The target here is a ferredoxin from Chloroflexota, and the sequence shown may be only one domain of it.

Target sequence: MQRTTTTQKTLQQCIQECHECHASCLQTLQYCIQQGGKHVELDHIRLMQDCSQMCQMCEDFMLRQSPLYAALCTLCAQICLRCAESCEKVDPNDAQMKACAEHCHRCAQTCQQMSQGRA

The binder is a 75-residue miniprotein, and its starting version is the first reference.

Starting binder: KSLDEFIEQFEKLAEALQSGQISEDEFVKEAQRIVAYMLKRGPDDPSAYPALAYFLRALDERQIEYQIRRRRRRR

Modelled complex:
């Protein structure tokens, strides 16, 4: 049985998704600042900043195998979902906003898997 | 139930680990329970989730200090 290998692969996937979501949120934050208007709504900007920081923290915890990574991933999944929804509400037809929302959804999905981490 | 009450619970947890009152397994399980309880209730303000995450980072730093002290004790 290769259950250890499967768990390690799932952890690496979540690390990679957090890395990409962090980068996407930072790039999209700058894009939003340049667009102005509804892209710089305070609640949206705050979610973008929080999501970027959470993804970076999750990557850090998982890379160090912190015993608290599952707890952090539980929170990160919720923050990523809200960030994805916020990007979709700002402009669902904007390619940059769609791409960021897609990263946030994938990151939330893998973080949810890791929130059930090994006891 | 306020965010300050959860912060106090995290601080007490860190002190219990550092003083040897609880095991590392108990420390992890309790941290997970606090987060699960917060999510189950749902905060009145969703911005509380990032704040709780920042306090989890502080708790992780205390756990790292504990591990470092254990390693130095062997020397």
């Amino acid at each position: 049985m290769q259950r250890t290998t499967t768990t390690q692969k799932t952890l690496q996937q979540c690390i990679q998704e957090c890395h990409e979501c962090h980068a996407s949120c930072l790039q999209t934050l700058q894009y939003c600042i340049q667009q102005g208007g509804k892209h710089v709504e305070l609640d949206h900007i705050r979610l973008m900043q929080d999501c970027s920081q959470m993804c970076q923290m999750c990557e850090d915890f998982m890379l160090r195998q912190s015993p608290l990574y599952a707890a952090l991933c539980t929170l990160c999944a919720q923050i990523c979902l809200r960030c994805a929804e916020s990007c979709e509400k700002v402009d669902p037809n904007d390619a940059q906003m769609k791409a960021c929302a897609e990263h946030c959804h994938r990151c939330a999905q893998t973080c949810q898997q890791m929130s059930q981490g090994r006891a | 139930k306020s965010l300050d009450e959860f912060i106090e619970q995290f601080e007490k947890l860190a002190e219990a680990l550092q003083s040897g009152q609880i095991s590392e397994d108990e420390f992890v399980k309790e941290a997970q329970r606090i987060v699960a309880y917060m999510l189950k209730r749902g905060p009145d303000d969703p911005s509380a989730y990032p704040a709780l995450a920042y306090f989890l980072r502080a708790l992780d730093e205390r756990q790292i200090e504990y591990q470092i002290r254990r390693r130095r004790r062997r020397r």

The site on the target is mostly helical, running from D50 to R82, with S66 and P67 in a loop and S115 joining from further along the chain. Much of it is greasy: M54, M57, L68, A70, A71, L72, L75 and I79. Charge sits at its edges, with D50 acidic and R64 and R82 basic. The binder covers it with its helices 2 and 3. All structures and outcomes described here are computed predictions, and no experiment has checked them. Each design below is compared with the reference, the best version so far, and "effect" means the expected change in binding.

What happens if the middle of binder helix 3 is altered by L56V+R57H? The predicted effect is strongly negative, so the reference stays. In the reference, L56 lies against the target's A71 and L72, while R57 covers M57 and F61. V56 keeps only L72, whereas H57 keeps both of its partners; nearby, the binder's Y54 loses the target's M54. Valine is smaller than leucine and may fill the greasy surface less well, but the two substitutions are not separated.

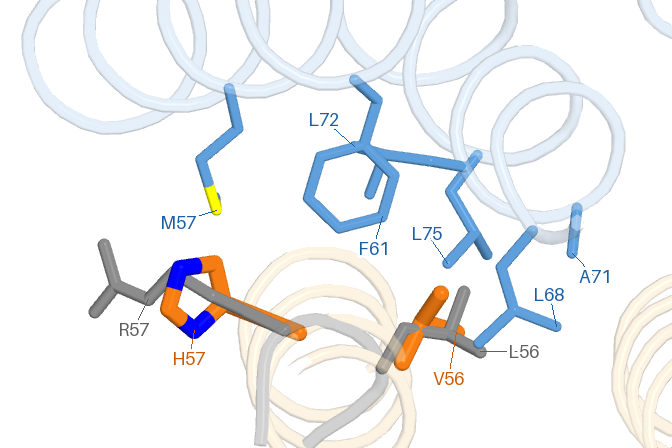
Close-up of L56V+R57H, old side chains gray, new ones orange and target residues blue, including M57, F61, A71 and L72. Here and below, any dashes link polar atoms that lie close in one sampled model; the description keeps to bonds found in a majority of the models.

Further along helix 3, how does the interface take D60L+Q63E? The predicted effect is strongly negative, and the reference is unchanged. The binder's D60 forms a salt bridge with the target's R64, hydrogen-bonds to S66 and touches F61; Q63 rests against P67. The model does not place the new side chains reliably, so their contacts cannot be read. A likely factor is charge: leucine cannot pair with R64 as aspartate does. How much E63 adds is unknown.

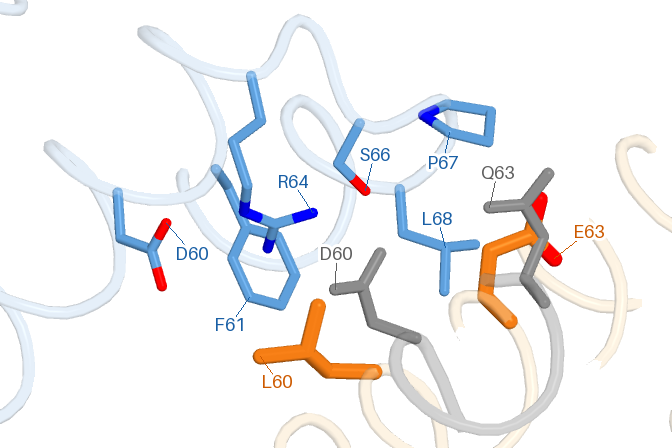
Close-up of D60L+Q63E, with the variant laid onto the earlier design's pose, near the target's F61, R64, S66 and P67.

Suppose D60 becomes a side chain of similar size but no charge, alongside a change in helix 2: F27H+D60N. The predicted effect is negative, though not among the most severe, and the reference holds. H27 still reaches the target's L68, as F27 does. N60 still touches F61 and hydrogen-bonds to both R64 and S66, but the salt bridge is gone. Elsewhere, binder residues Y49, L52 and Y54 lose contact with the target's R82, L75 and M54 respectively. The missing charge is a plausible cause, with the more polar histidine a possible contributor.

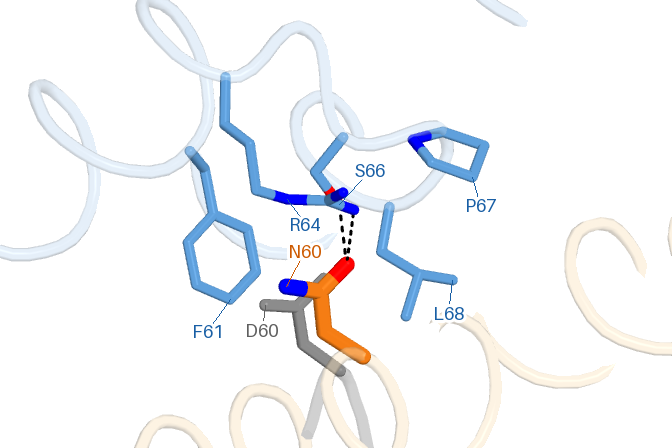
Close-up of D60N beside the target's F61, R64 and S66.

Could an aromatic ring do the job at the same position, with D60Y alone? The predicted effect is strongly negative, and the reference remains in place. Here there is only one substitution, so the loss belongs to it. The contacts of Y60 are not predicted with confidence, but tyrosine is both bulkier than aspartate and uncharged, so it probably gives up the pairing with the target's R64.

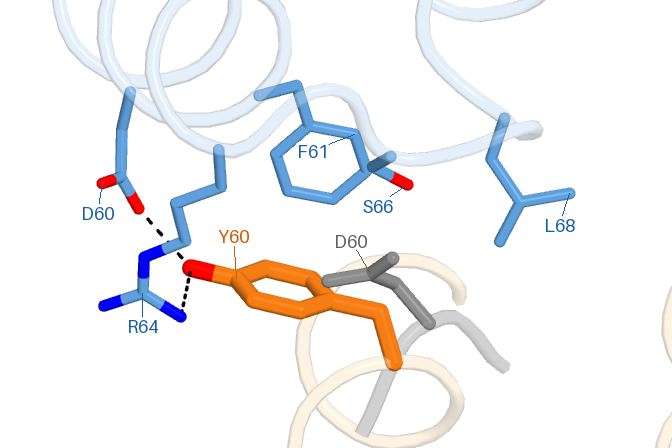
Close-up of D60Y with the target's F61, R64, S66 and L68.

Now consider adding length at one point of helix 3 and reshaping a side chain at another: A53M+I64L. The predicted effect is positive, and this design becomes the reference. A53 touches only the target's M54, while M53 also reaches D50 and M57. I64 has little more than a glancing contact with R64; L64 rests against it properly. The binder's D44 gains a salt bridge with R82, and Y49 meets the target's L47. There are costs too: V35 loses L75, P50 loses I79, and Y54 loses its hydrogen bond to the target's Q53. The added apolar contact may help, but the pair cannot be split.

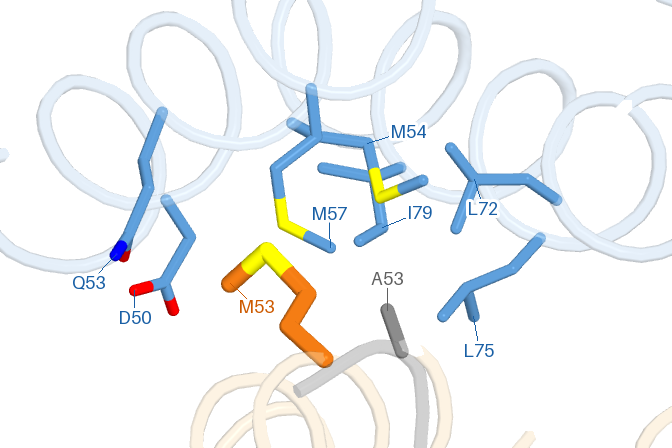
Close-up of A53M among the target's D50, Q53, M54 and M57.

Is a larger, flat ring welcome where helix 3 meets the target's L68, as in L59F? The predicted effect is strongly negative, and the reference is kept. L59 sits snugly against L68, but F59 only grazes it. The binder's F27 also loses L68, while V28 picks it up. Phenylalanine is greasy too, so the trouble is probably its size and shape rather than its polarity.

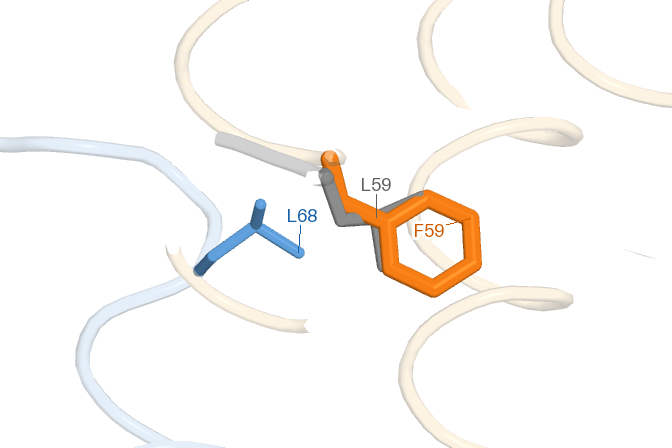
Close-up of L59F next to the target's L68.

What about trimming two side chains, one in helix 2 and one near the start of helix 3, with V28A+S47G? The predicted effect is positive, and the design is carried forward. A28 still touches the target's P67, as V28 does. S47 has no lasting contact with the target, and G47 makes only a faint one with R46. Meanwhile V35 regains L75, and Y49 gains a hydrogen bond to Q78. Perhaps the spot beside P67 simply does not need valine's bulk, but the two substitutions come together and the contacts do not settle which matters.

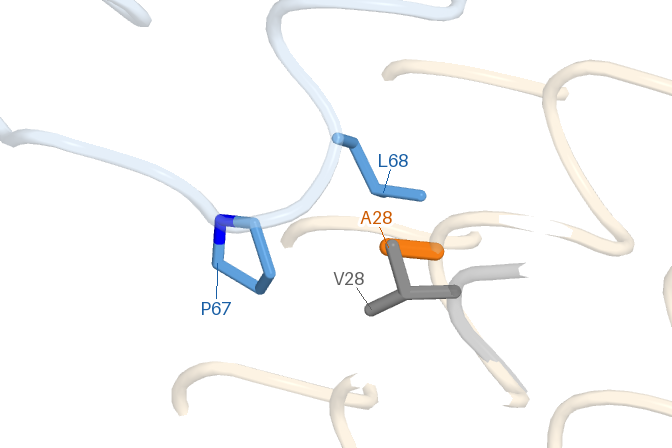
Close-up of V28A near the target's P67 and L68.

How do two neighbors in helix 3 fare when both are replaced, as L59Y+D60Q? The predicted effect is strongly negative, leaving the reference as it was. L59 lies against the target's L68; D60 holds its salt bridge with R64 and hydrogen bond to S66, and touches F61 and L68. Neither new side chain is placed confidently. Glutamine is polar but neutral, so loss of charge is again a fair inference, while tyrosine brings a bulky ring to position 59. Their shares cannot be told apart.

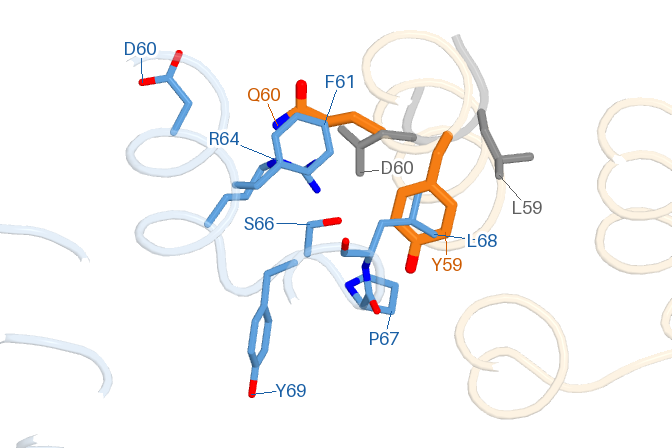
Close-up of L59Y+D60Q, with the variant laid onto the earlier design's pose, near the target's F61, R64, S66 and L68.

Can a polar group serve in the greasy middle of helix 2, paired with a ring in helix 3, as V35N+L59F? The predicted effect is strongly negative, and the reference does not move. V35 rests against the target's T74 and L75. N35 gives those up for A71, which it touches while hydrogen-bonding to its backbone. F59 keeps contact with L68 this time. Around them, Q32 loses both A71 and a hydrogen bond to T74, and L39 loses Q78. Polar asparagine may suit this apolar patch poorly, but L59F already fares badly alone, so N35 cannot be blamed with certainty.

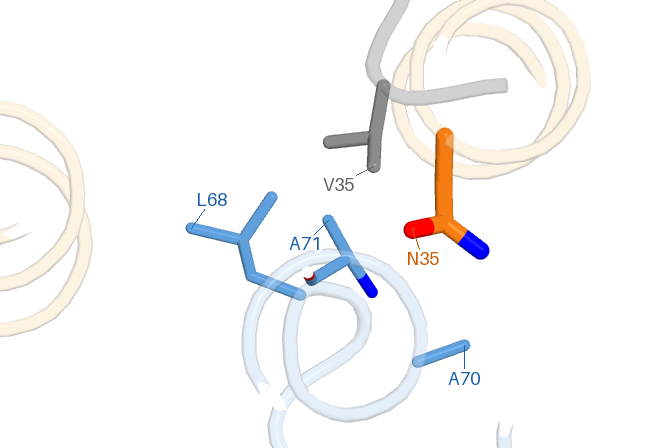
Close-up of V35N, with the old binder laid onto the new pose, by the target's L68, A70 and A71.

Back at the loop, what does a single swap from polar to apolar do, in Q63V? The predicted effect is positive, and V63 enters the reference. Both side chains touch the target's P67, so the contact itself persists; an apolar valine is probably the better match for proline. F27 now reaches P67 as well, and V35 reaches A71. In exchange, Y49 loses L47 and its hydrogen bond to Q78, and M53 loses D50.

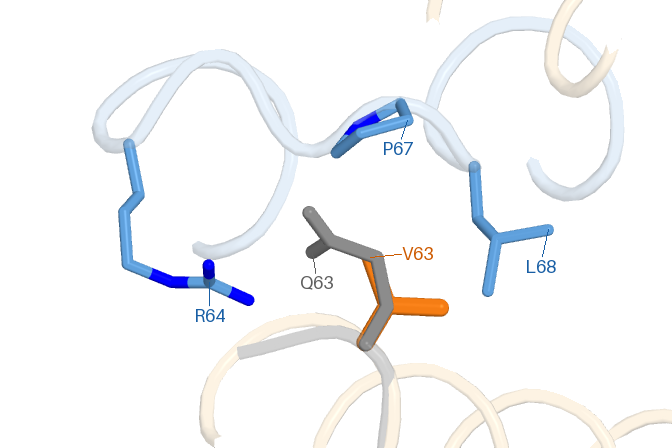
Close-up of Q63V against the target's R64, P67 and L68.

What if helix 3 receives a small polar residue at one point and a branched one at another, through M53S+L59I? The predicted effect is strongly negative, so the reference stands. M53 touches the target's Q53, M54 and M57; S53 loses only Q53. I59 still meets L68. These modest changes do not explain so large a drop. Serine's polarity beside two methionines, or isoleucine's different shape, may contribute.

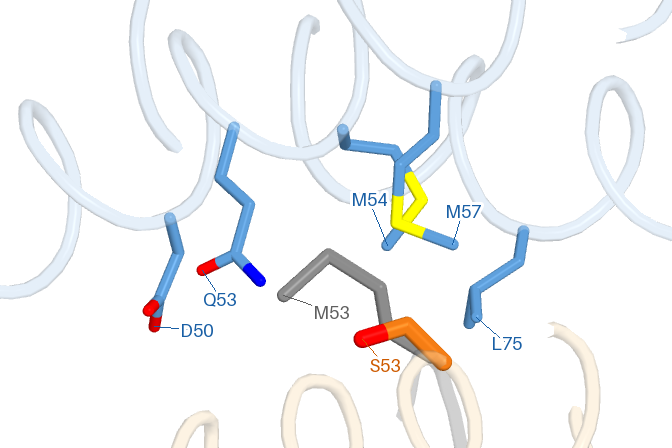
Close-up of M53S near the target's Q53, M54 and M57.

Does the hydroxyl group on a helix 3 tyrosine matter, if Y49F removes it? The predicted effect is neutral, and the reference is retained. Y49 lies against the target's L75, I79 and R82 and hydrogen-bonds to R82. F49 keeps all three neighbors and loses only the hydrogen bond. The aromatic ring seems to do most of the work here.

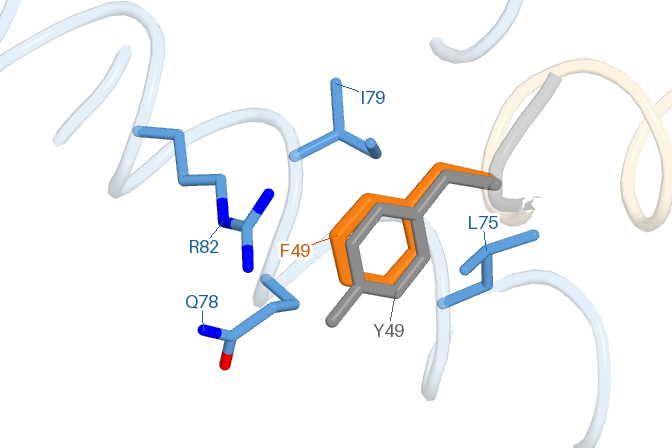
Close-up of Y49F with the target's L75, Q78, I79 and R82.

Consider reshaping a helix 2 side chain while shortening one in helix 3: L39I+M53A. The predicted effect is positive, and this design takes over as the reference, with alanine back at position 53. I39 keeps the target's T74 and Q78 but loses L75; A53 keeps only M54. Other contacts appear: the backbone of P46 hydrogen-bonds to R82, P50 touches I79, and Y54 hydrogen-bonds to D50. Q32 loses A71, and L56 loses L72. The smaller alanine may let its neighbors settle better, but I39 could equally be responsible.

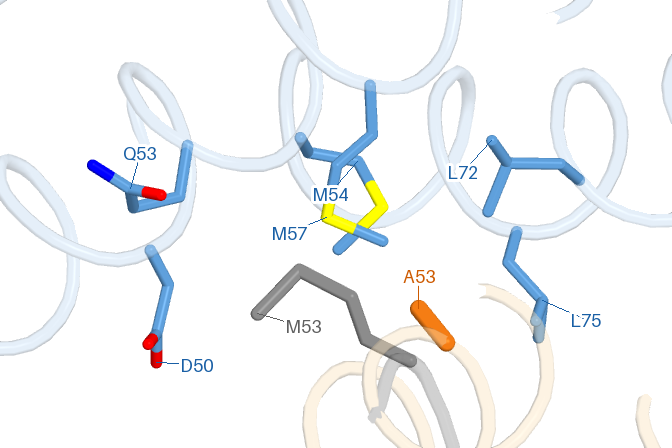
Close-up of M53A among the target's D50, Q53, M54 and M57.

How does the reference respond to a longer side chain at 53 together with a ring at 59, in A53M+L59F? The predicted effect is negative, and the reference stays put. M53 gains the target's D50, Q53 and M57 while keeping M54, yet F59 barely meets L68. The P46 and Y54 hydrogen bonds and the P50 contact with I79 all vanish, although F10, Q32 and Y49 gain L68, A71 and L47. The ring's poor fit is a likely part of the loss, since L59F also fares badly alone; the share due to M53 is unclear.

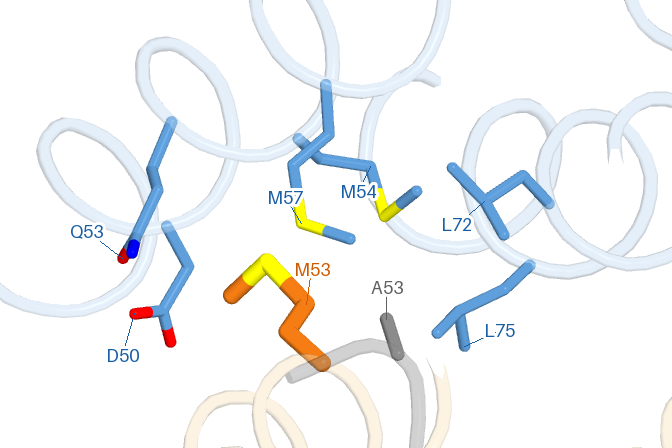
Close-up of A53M with the target's D50, Q53, M54 and M57.

Do substitutions away from the main contact surface register at all, as in A14L+A36N? The predicted effect is neutral, and the reference is unaltered. A14, in helix 1, has no lasting contact with the target, and neither does L14. A36, in helix 2, has none either, and N36 merely brushes T74. With so little contact before or after, a small effect is unsurprising.

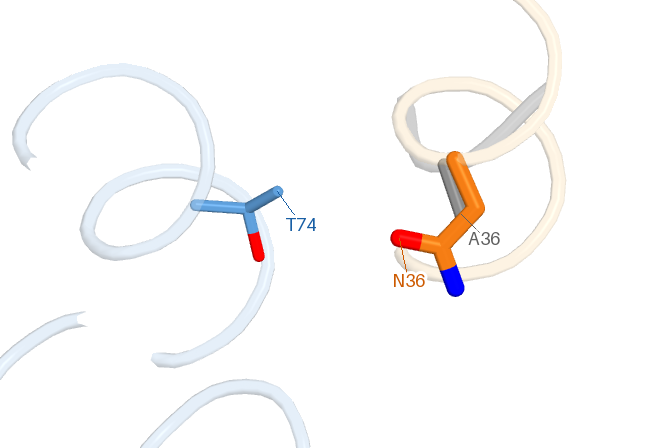
Close-up of A36N near the target's T74.

And what if a helix 2 side chain that makes several polar contacts is shortened, by Q32N? The predicted effect is neutral, and the reference carries on. Q32 touches the target's A70 and hydrogen-bonds to T74 and to the backbones of A71 and S115. The shorter N32 keeps only the bond to the A71 backbone. The contacts it gives up seem to count for little in the prediction.

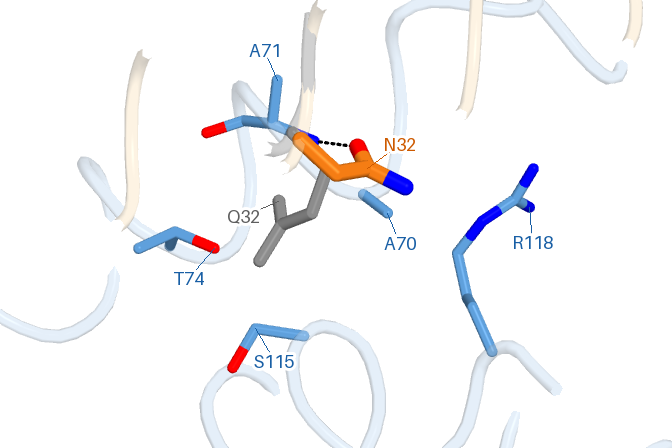
Close-up of Q32N beside the target's A70, A71, T74 and S115.

The overall best is therefore the design that brought in L39I+M53A. It differs from the starting binder by V28A, L39I, S47G, Q63V and I64L, and its predicted improvement over that start is large.

Best binder: KSLDEFIEQFEKLAEALQSGQISEDEFAKEAQRIVAYMIKRGPDDPGAYPALAYFLRALDERVLEYQIRRRRRRR

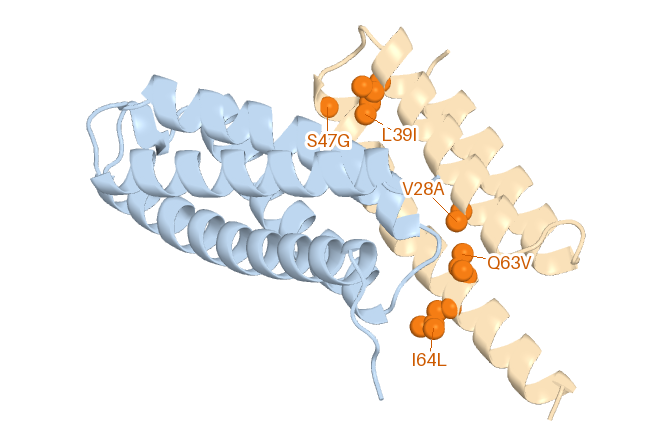
The whole complex, target pale blue and binder pale orange, with the side chains that differ from the start shown as orange spheres.

What, then, does this target want from a binder? The predictions favor two helices laid across its greasy surface, with a well-placed negative charge at the edge. On helix 3, leucine at 59 suits the target's L68: phenylalanine is predicted to be poor there by itself, and the designs with tyrosine or isoleucine also fall, though alongside other substitutions. Aspartate at 60 pairs with R64 and S66, and every uncharged replacement comes with a loss, but only tyrosine is tested alone. Position 63 favors apolar valine over glutamine against P67, and an aromatic ring at 49 matters more than its hydroxyl.

Other lessons are looser. Leucine at 56 and arginine at 57 look worth keeping, though they are only tested together. On helix 2, F27 and V35 supply apolar contact, and their polar replacements appear only in losing pairs. Small alanine at 28, isoleucine at 39 and leucine at 64 belong to favored designs without being isolated. Position 53 stays open: methionine and alanine each appear in improved designs, while serine appears only in a poor one. Position 32 tolerates shortening. The predictions advise against bulky rings at 59 and against giving up the charge at 60, and they suggest caution with polar groups facing the greasy patch.